Changing a minibinder against dihydrofolate reductase

The target was dihydrofolate reductase: MDHRPLISLVVARSKNGVIGCDNRLPWNVPSDLKRFKEITFGHPIVMGRNTFESIGRALPGRTNIVVSRDTAVCHGEKFNGVELYDSLDRAIVRAEDVCRQTGRDEIMVIGGGEVFNALLSRADKVYLTEINVDIRDADAVYFSADFGGWIKSQSIVVFEAGDQFSSEFTVYQKEALSWKVGPEPIPRIAAE

The starting binder, which served as the first template, was: SSALLAFIEAIIEMVEEAEDEDALIFIAAMIYQAIKRQGKNLDAEVLQRFKQLYNELMEILREEGVSLEEYREKLLEKLREFKQFLEEYAAEHQ

The two are predicted to dock like this:
Amino acid sequence: MDHRPLISLVVARSKNGVIGCDNRLPWNVPSDLKRFKEITFGHPIVMGRNTFESIGRALPGRTNIVVSRDTAVCHGEKFNGVELYDSLDRAIVRAEDVCRQTGRDEIMVIGGGEVFNALLSRADKVYLTEINVDIRDADAVYFSADFGGWIKSQSIVVFEAGDQFSSEFTVYQKEALSWKVGPEPIPRIAAE
Amino acid sequence: SSALLAFIEAIIEMVEEAEDEDALIFIAAMIYQAIKRQGKNLDAEVLQRFKQLYNELMEILREEGVSLEEYREKLLEKLREFKQFLEEYAAEHQ
Repeated sequence: MDHRPLISLVVARSKNGVIGCDNRLPWNVPSDLKRFKEITFGHPIVMGRNTFESIGRALPGRTNIVVSRDTAVCHGEKFNGVELYDSLDRAIVRAEDVCRQTGRDEIMVIGGGEVFNALLSRADKVYLTEINVDIRDADAVYFSADFGGWIKSQSIVVFEAGDQFSSEFTVYQKEALSWKVGPEPIPRIAAE
Repeated sequence: SSALLAFIEAIIEMVEEAEDEDALIFIAAMIYQAIKRQGKNLDAEVLQRFKQLYNELMEILREEGVSLEEYREKLLEKLREFKQFLEEYAAEHQ
């Protein structure tokens, strides 16, 4: 049985589904940032152009893969250390290759809303942080997908020193994956 | 402008306490967000200087081969210069 790396969404959103204002974080919750690093470090990360521009540079210790329909406008020093692709499918194929090369079995999708929505039907796992706040902003970007039909494998409430708001961190998995013994590294023959 | 001064003071504290490069990068992203959300409510001179601050911080963060402590020191220098600008600006417009 061939194993493909899992596609995991890493999502932080408000109670009313806001994931950013112009693809930015509208809150300061350092505990979520620490966890974000722990989850994503050493993995390929896949994001849209707007998410990358809000971060402003490649995140260290991770292969940064950015999707933009128009890669010709993605130039300059901020794109140093970034791999650019003009299609999400090619970005995922590259992320699979990175997983194979590094012995990792998860692709971490970090946003934004368009990328989350495009990959939702293909996602195997969701790392969800819900920040205990409602955000009212004309420029808000939403991701309001409901994971009630997924298996909840971990859930904790967090409110650490420095956090502006409390949050709930939950890991969701599709039911089909919950009955499998942990994935074994199975070589995958590259299709392209 | 007193809200912006308080925000900058909070940013300075976060930079002083940051434990890694990721934290510094995301702190700078908070400044970008503040400019986008609140910039139209600022005097033009303050907004221009605030945008300049963000660009200066990102130039620092894009430098290669820099230790966390060197990033922290350079970022704090720029943030404190902007804080002083805000304090002087408020005094001139009393």

All structures and shifts in binding described here were computed, not measured.

The first mutant changed Glu21 to Asp and Arg37 to Tyr in the binder's helix 2. Glu21 had formed a salt bridge with target Arg57, and Arg37 another with target Asp137. The mutant's affinity was estimated to be far lower than the template's. No reliable bound structure emerged, perhaps because shortening one side chain and neutralizing the other compromised both bridges.

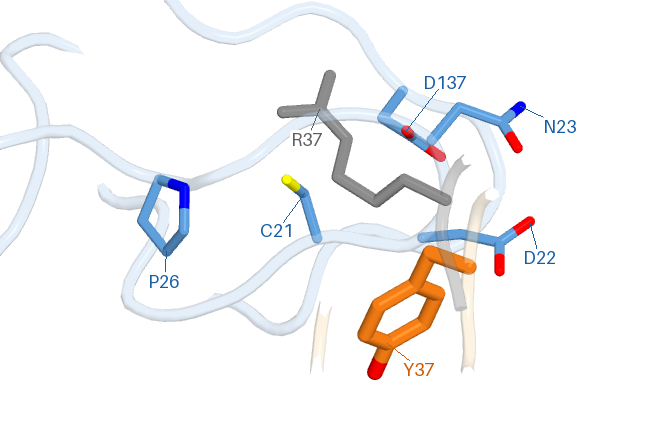
Arg37 to Tyr near target Asp22 and Asp137, with the old side chain gray, the new one orange and target residues blue. Dashes in these pictures mark polar contacts in a single prediction; the description keeps to bonds found in a majority of the models.

Next came Ala29 to Gln and Tyr32 to Trp, also in helix 2. Ala29 had grazed target Ser54, and Tyr32 had rested against it. The pair was predicted to make a much poorer binder than the template. Its placement was uncertain, though two larger side chains may have crowded Ser54.

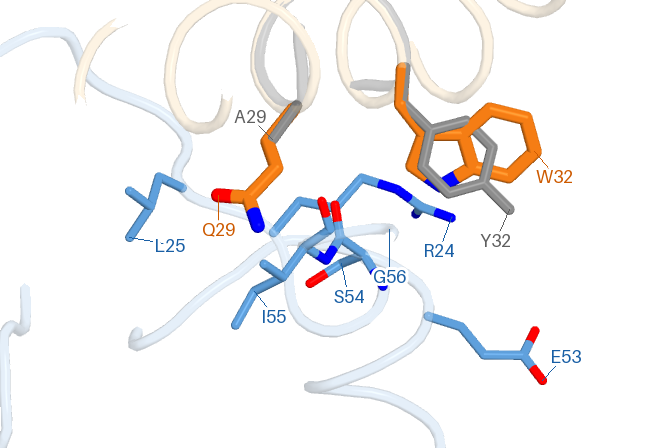
Tyr32 to Trp and Ala29 to Gln, overlaid on the template's pose near target Glu53 and Ser54.

Lys36 to Tyr was paired with Arg62 to Tyr. Lys36 had brushed target Asp22, while Arg62, in helix 3, had hydrogen-bonded to the backbone of target Gly56 and lain against Lys78. The prediction was a steep decline in affinity from the template, with no dependable binding geometry. Tyrosine probably could not reproduce arginine's long, flexible reach to that backbone.

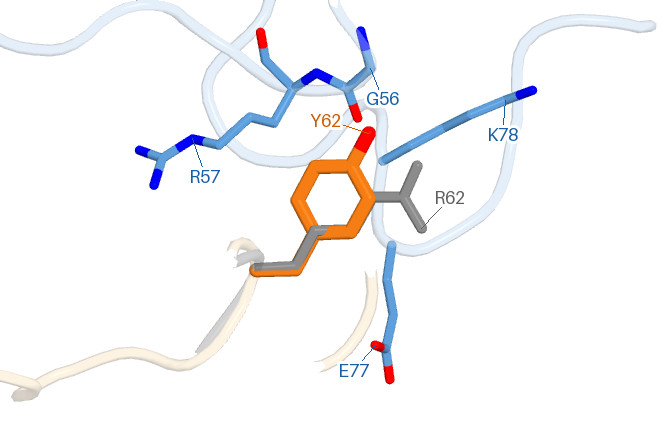
Arg62 to Tyr, overlaid on the template's pose near target Gly56 and Lys78.

Another mutant combined Ala3 to Glu, Gln33 to Asn and Arg62 to Tyr. Ala3, in helix 1, had no lasting target contact, whereas Gln33 had touched target Arg24, and Arg62 had engaged Gly56 and Lys78. These changes pushed predicted binding sharply downward. No trustworthy contacts emerged. Tyr62 was again a suspect, but so was the shorter amide at position 33.

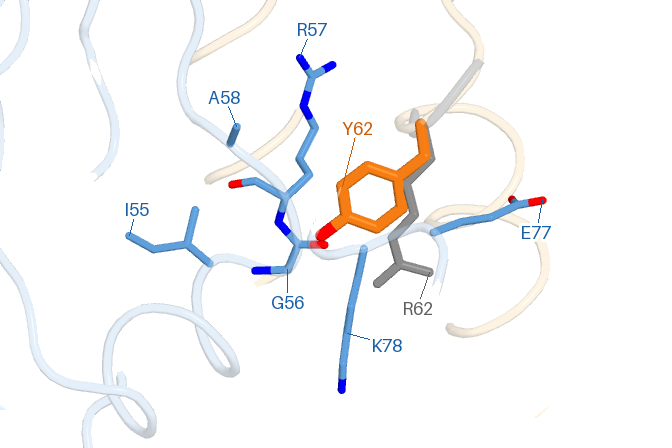
Arg62 to Tyr, overlaid on the template's pose near target Gly56, Arg57 and Lys78.

Asp20 to Met, Tyr32 to Glu and Tyr71 to Asp followed. Asp20, in a loop, had formed a salt bridge with target Lys37, Tyr32 had met target Ser54, and Tyr71, in helix 4, had skimmed target Arg57. With these changes, the binder's hold was expected to loosen greatly. The complex was poorly defined, plausibly because a salt bridge was removed and an acid placed near target Glu53.

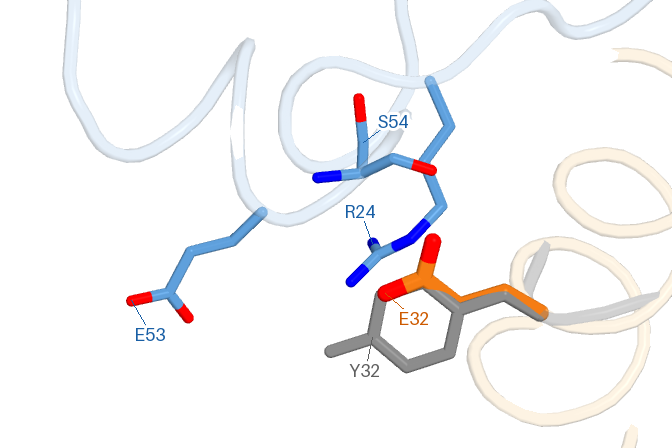
Tyr32 to Glu, overlaid on the template's pose near target Glu53 and Ser54.

Tyr32 to Gln came with Leu61 to Tyr. Tyr32 had leaned on target Ser54, and the backbone of Leu61, in helix 3, had hydrogen-bonded to target Arg57. Affinity was estimated to be far below the template's, and the binder could not be placed reliably. Lost aromatic packing at 32 or extra bulk at 61 may have been responsible.

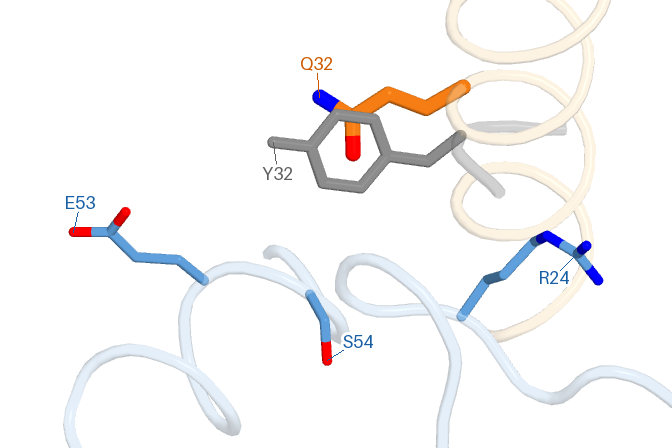
Tyr32 to Gln near target Arg24, Glu53 and Ser54.

The next changes were Ile25 to Tyr and Arg62 to Trp. Ile25, in helix 2, had nestled among target Ile55, Arg57 and Leu59, while Arg62 had bonded to target Gly56. Against the template, this was predicted to be a far weaker binder. No clear arrangement emerged, but tyrosine may have overfilled a largely hydrophobic site, and tryptophan may have missed the backbone bond.

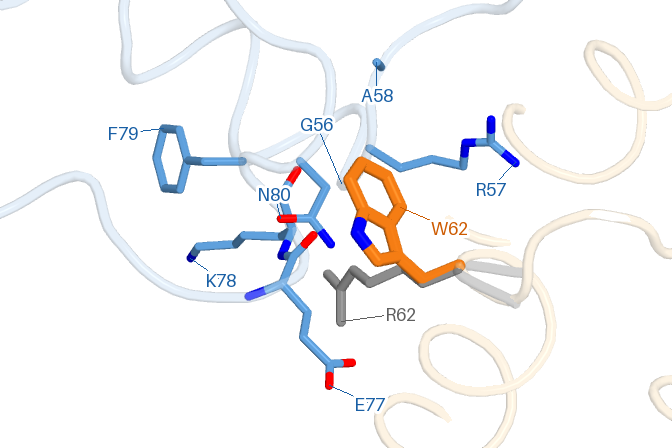
Arg62 to Trp, overlaid on the template's pose near target Gly56 and Lys78.

Met14 to Arg, Leu61 to Val and Arg62 to Glu were tried together. Met14, in helix 1, had touched target Asn28, and the other two had bonded to target Arg57 and Gly56. The computed verdict was a large drop in affinity, without a credible complex. Glutamate cannot donate a hydrogen bond as arginine does, and valine suits helices less than leucine, so either could have contributed.

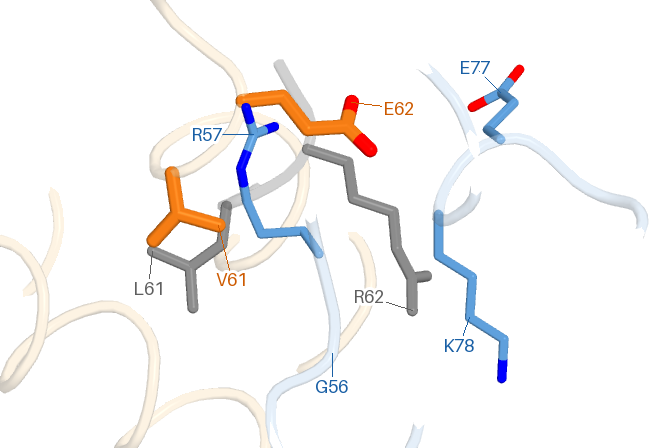
Arg62 to Glu and Leu61 to Val near target Gly56, Arg57 and Lys78.

Ile11 to Gln, in helix 1, and Ala28 to Gly, in helix 2, replaced residues with no persistent target contact. Together they moved predicted binding upward. Neither new residue made a steady contact, although binder Ile25 gained packing with target Pro60 and binder Asp20 lost packing with target Lys37. These contacts did not clearly explain the gain. This mutant became the template.

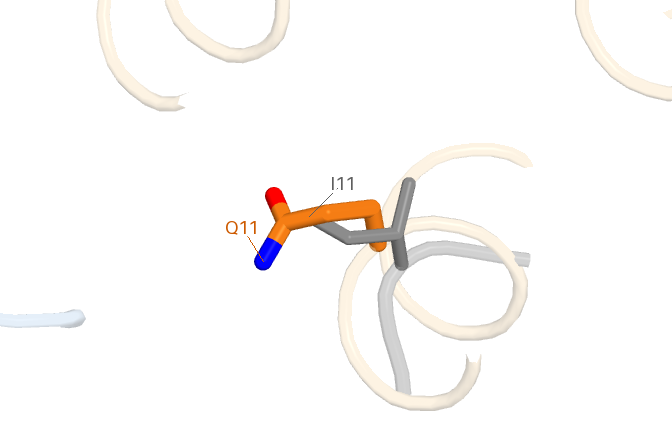
Ile11 to Gln, with no target residue close enough to draw.

On that background came Ala29 to Lys, Gln33 to Asp and Arg37 to Asn. Ala29 had grazed target Ser54 and Ile55. Gln33 had hydrogen-bonded to target Ser54 and the backbone of Asn23 and Arg24, and Arg37 had paired with target Asp137. With all three changes present, the modelled grip slackened greatly and the binder's position became uncertain. Aspartate lacks glutamine's hydrogen-bond donor, and lysine may have been too large for its site.

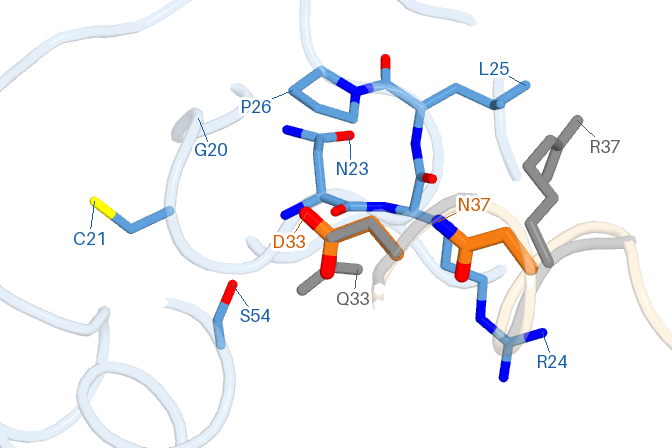
Gln33 to Asp and Arg37 to Asn, overlaid on the template's pose near target Asn23, Arg24 and Ser54.

Gln33 to Asp was then combined with Arg62 to Tyr. Both old side chains had bonded to target backbone, Gln33 at Asn23 and Arg24, and Arg62 at Gly56. Estimated affinity fell far short of the template's. No convincing complex formed in the prediction, possibly because two separate anchors were disturbed at once.

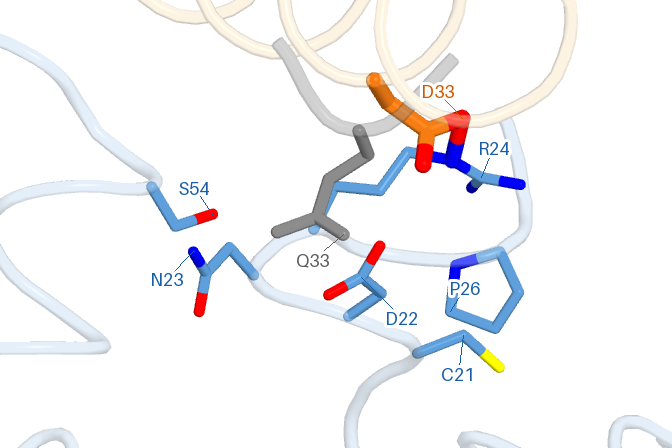
Gln33 to Asp near target Asn23, Arg24 and Ser54.

Helix 2 next received Asp22 to Thr, Lys36 to Asp and Arg37 to Trp. Binder Asp22 had formed a salt bridge with target Arg62, Lys36 had brushed target Arg24, and Arg37 had contacted target Arg24 and Asp137. The set was predicted to leave a much poorer binder than the template. Its contacts could not be trusted, but removing two salt bridges was a plausible cause.

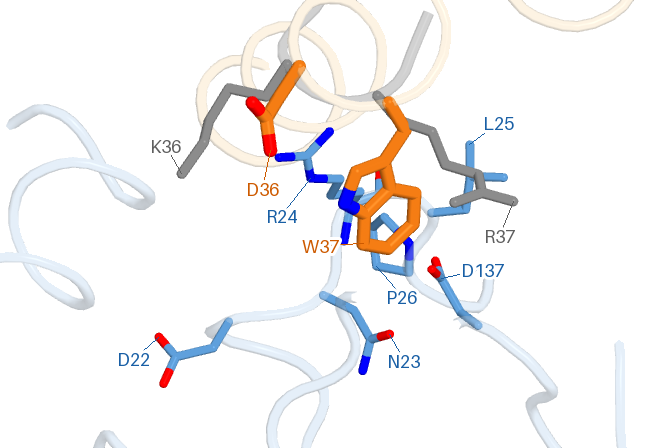
Arg37 to Trp and Lys36 to Asp, overlaid on the template's pose near target Arg24 and Asp137.

Arg37 to Asn returned, with Asp43 to Pro in a loop and Lys74 to Arg in helix 4. Only Arg37 had steadily touched the target, at Arg24 and Asp137. The affinity prediction was an improvement over the template. Asn37 hydrogen-bonded to the backbone of target Cys21 and Arg24 and rested against target Asp22, while binder Gln33 lost its Asn23 contacts and its packing with Arg24. A short amide may have suited this target loop, although its effect was not isolated. All three changes were carried forward.

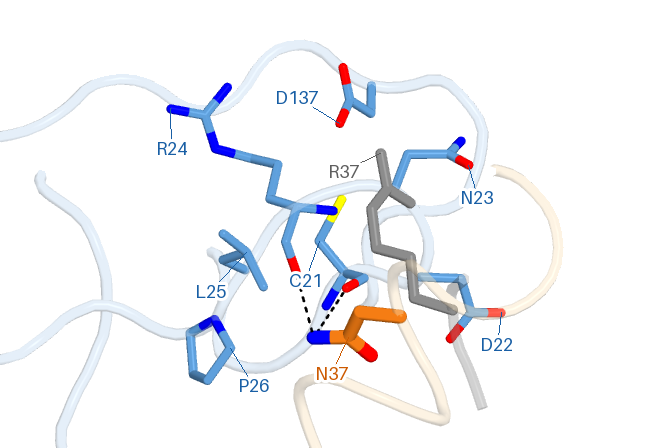
Arg37 to Asn near target Cys21, Asp22, Arg24 and Asp137.

Gln11 to Ile and Asn37 to Arg restored two starting residues. Gln11 had lightly touched target Asn28, and Asn37 had bonded to target Cys21 and Arg24. The reversal sent predicted binding downward. Ile11 made no steady contact, and Arg37 regained target Asp137 but gave up the backbone bonds. This suggested that Gln11, Asn37 or both had been helping.

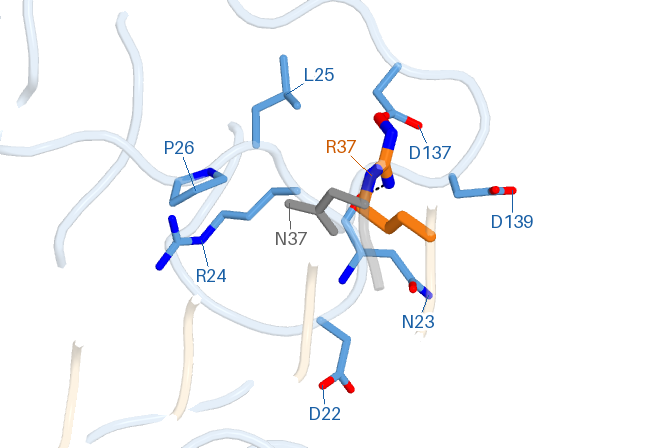
Asn37 to Arg near target Asp22, Arg24 and Asp137.

Gln33 to Lys was tested with Met58 to His, in helix 3. Gln33 had touched target Pro26 and hydrogen-bonded to Ser54, and Met58 had lain against target Gly56. Given these changes, the hold was expected to weaken markedly. His58 still met Gly56, but Lys33 only grazed Ser54. Binder Tyr32 also lost contact with target Glu53, and binder Arg62 lost its bond to Gly56, suggesting a disturbance that spread beyond the changed positions.

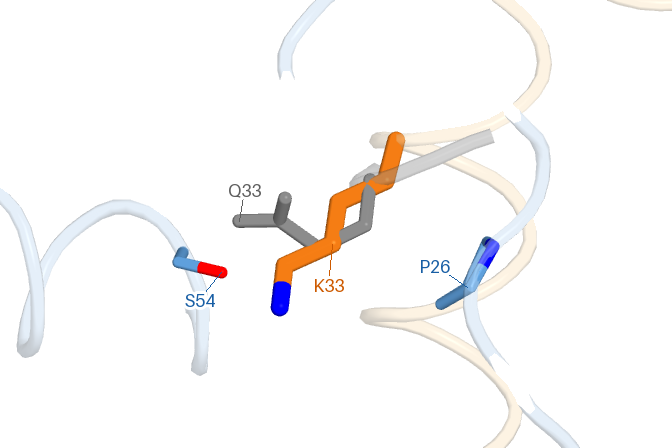
Gln33 to Lys near target Pro26 and Ser54.

Phe26 to Tyr, Gly28 to Asn and Arg62 to Asn came next. Phe26, in helix 2, had sat among target Leu33, Phe36 and Leu59, Gly28 had skimmed target Ser54, and Arg62 had bonded to target Gly56. Affinity was estimated to be much lower than the template's, with no well-defined complex. Burying a hydroxyl among hydrophobic residues may have been costly, and Asn62 may have been too short.

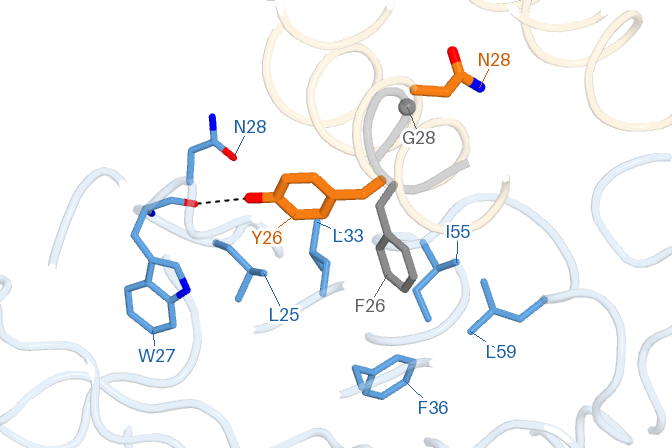
Phe26 to Tyr and Gly28 to Asn near target Leu33, Phe36, Ile55 and Leu59.

Gln11 to Lys accompanied Leu61 to Ile. Gln11 had brushed target Asn28, and Leu61's backbone had bonded to target Arg57. Relative to the template, the pair was predicted to give a far poorer binder. Lys11 still brushed Asn28, and Ile61 kept the bond and added packing against Arg57, while binder Met30 lost contact with target Pro26. These modest differences did not explain so large a drop.

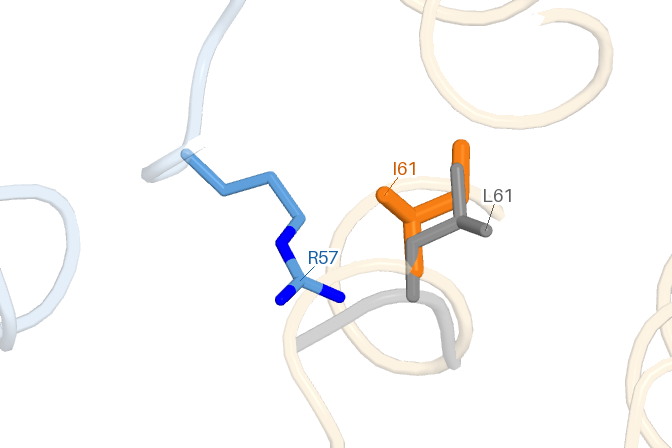
Leu61 to Ile beside target Arg57.

Met30 to His and Gln38 to Leu both lay in helix 2. Met30 had touched target Pro26 and Asn28, while Gln38 had bonded to the backbone of target Asn23 and contacted Arg24 and Leu25. The computed result was a gain in affinity over the template. His30 kept the Pro26 contact and hydrogen-bonded to Asn28, which also gained a bond from binder Gln11. Leu38 gave up the backbone bond but lay along Asn23, Arg24 and Leu25. Better polar pairing at Asn28, a snug leucine or both may have helped, and both changes were kept.

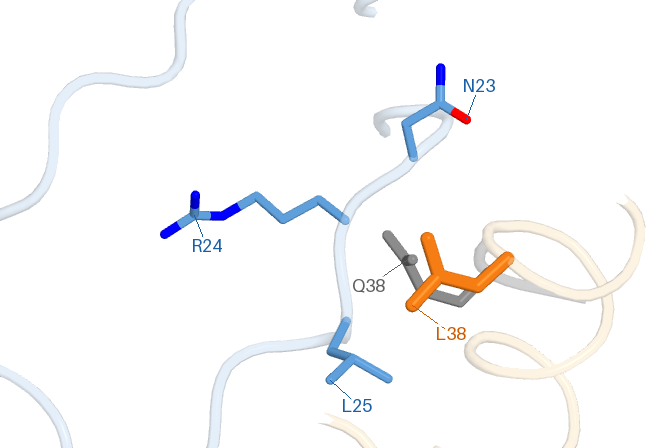
Gln38 to Leu near target Asn23, Arg24 and Leu25.

That mutant was the best overall, predicted to bind far better than the starting design: SSALLAFIEAQIEMVEEAEDEDALIFIGAHIYQAIKNLGKNLPAEVLQRFKQLYNELMEILREEGVSLEEYRERLLEKLREFKQFLEEYAAEHQ

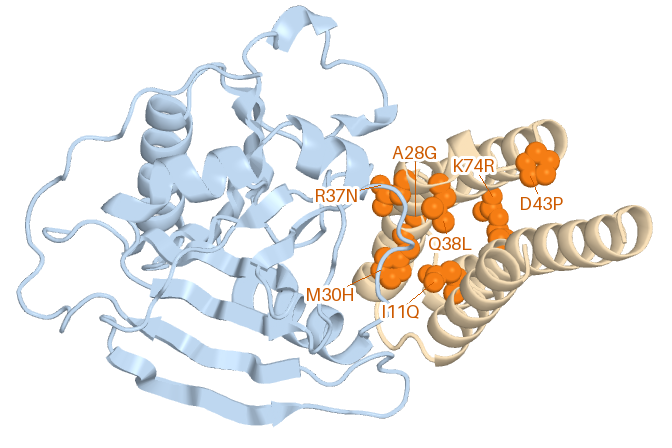
The final complex, with the target pale blue, the binder pale orange and side chains that differ from the start as orange spheres.

The predictions favored a hydrophobic center, with binder Ile25 and Phe26 against the target patch formed by Leu33, Phe36, Ile55, Leu59 and Pro60. Beside it, acidic binder residues Asp20, Glu21 and Asp22 paired with target Lys37, Arg57 and Arg62, respectively. Neutral hydrogen-bonding side chains suited the other flank: binder Gln11 and His30 for target Asn28, Gln33 for target Ser54, and Asn37 for the target backbone at Cys21 and Arg24, with a nonpolar Leu38 alongside. Binder Tyr32 covered target Glu53 and Ser54, while binder Arg62 and the backbone of Leu61 held target Gly56 and Arg57.

The predictions disfavored mutants with aromatic residues at binder positions 25, 37 or 62, a hydroxyl on Phe26, bulk at 29, charge at 33, altered acids at 20 to 22, or any tested replacement of Tyr32, Leu61 or Arg62. Because every mutant carried several changes, these preferences remained inferences from combinations.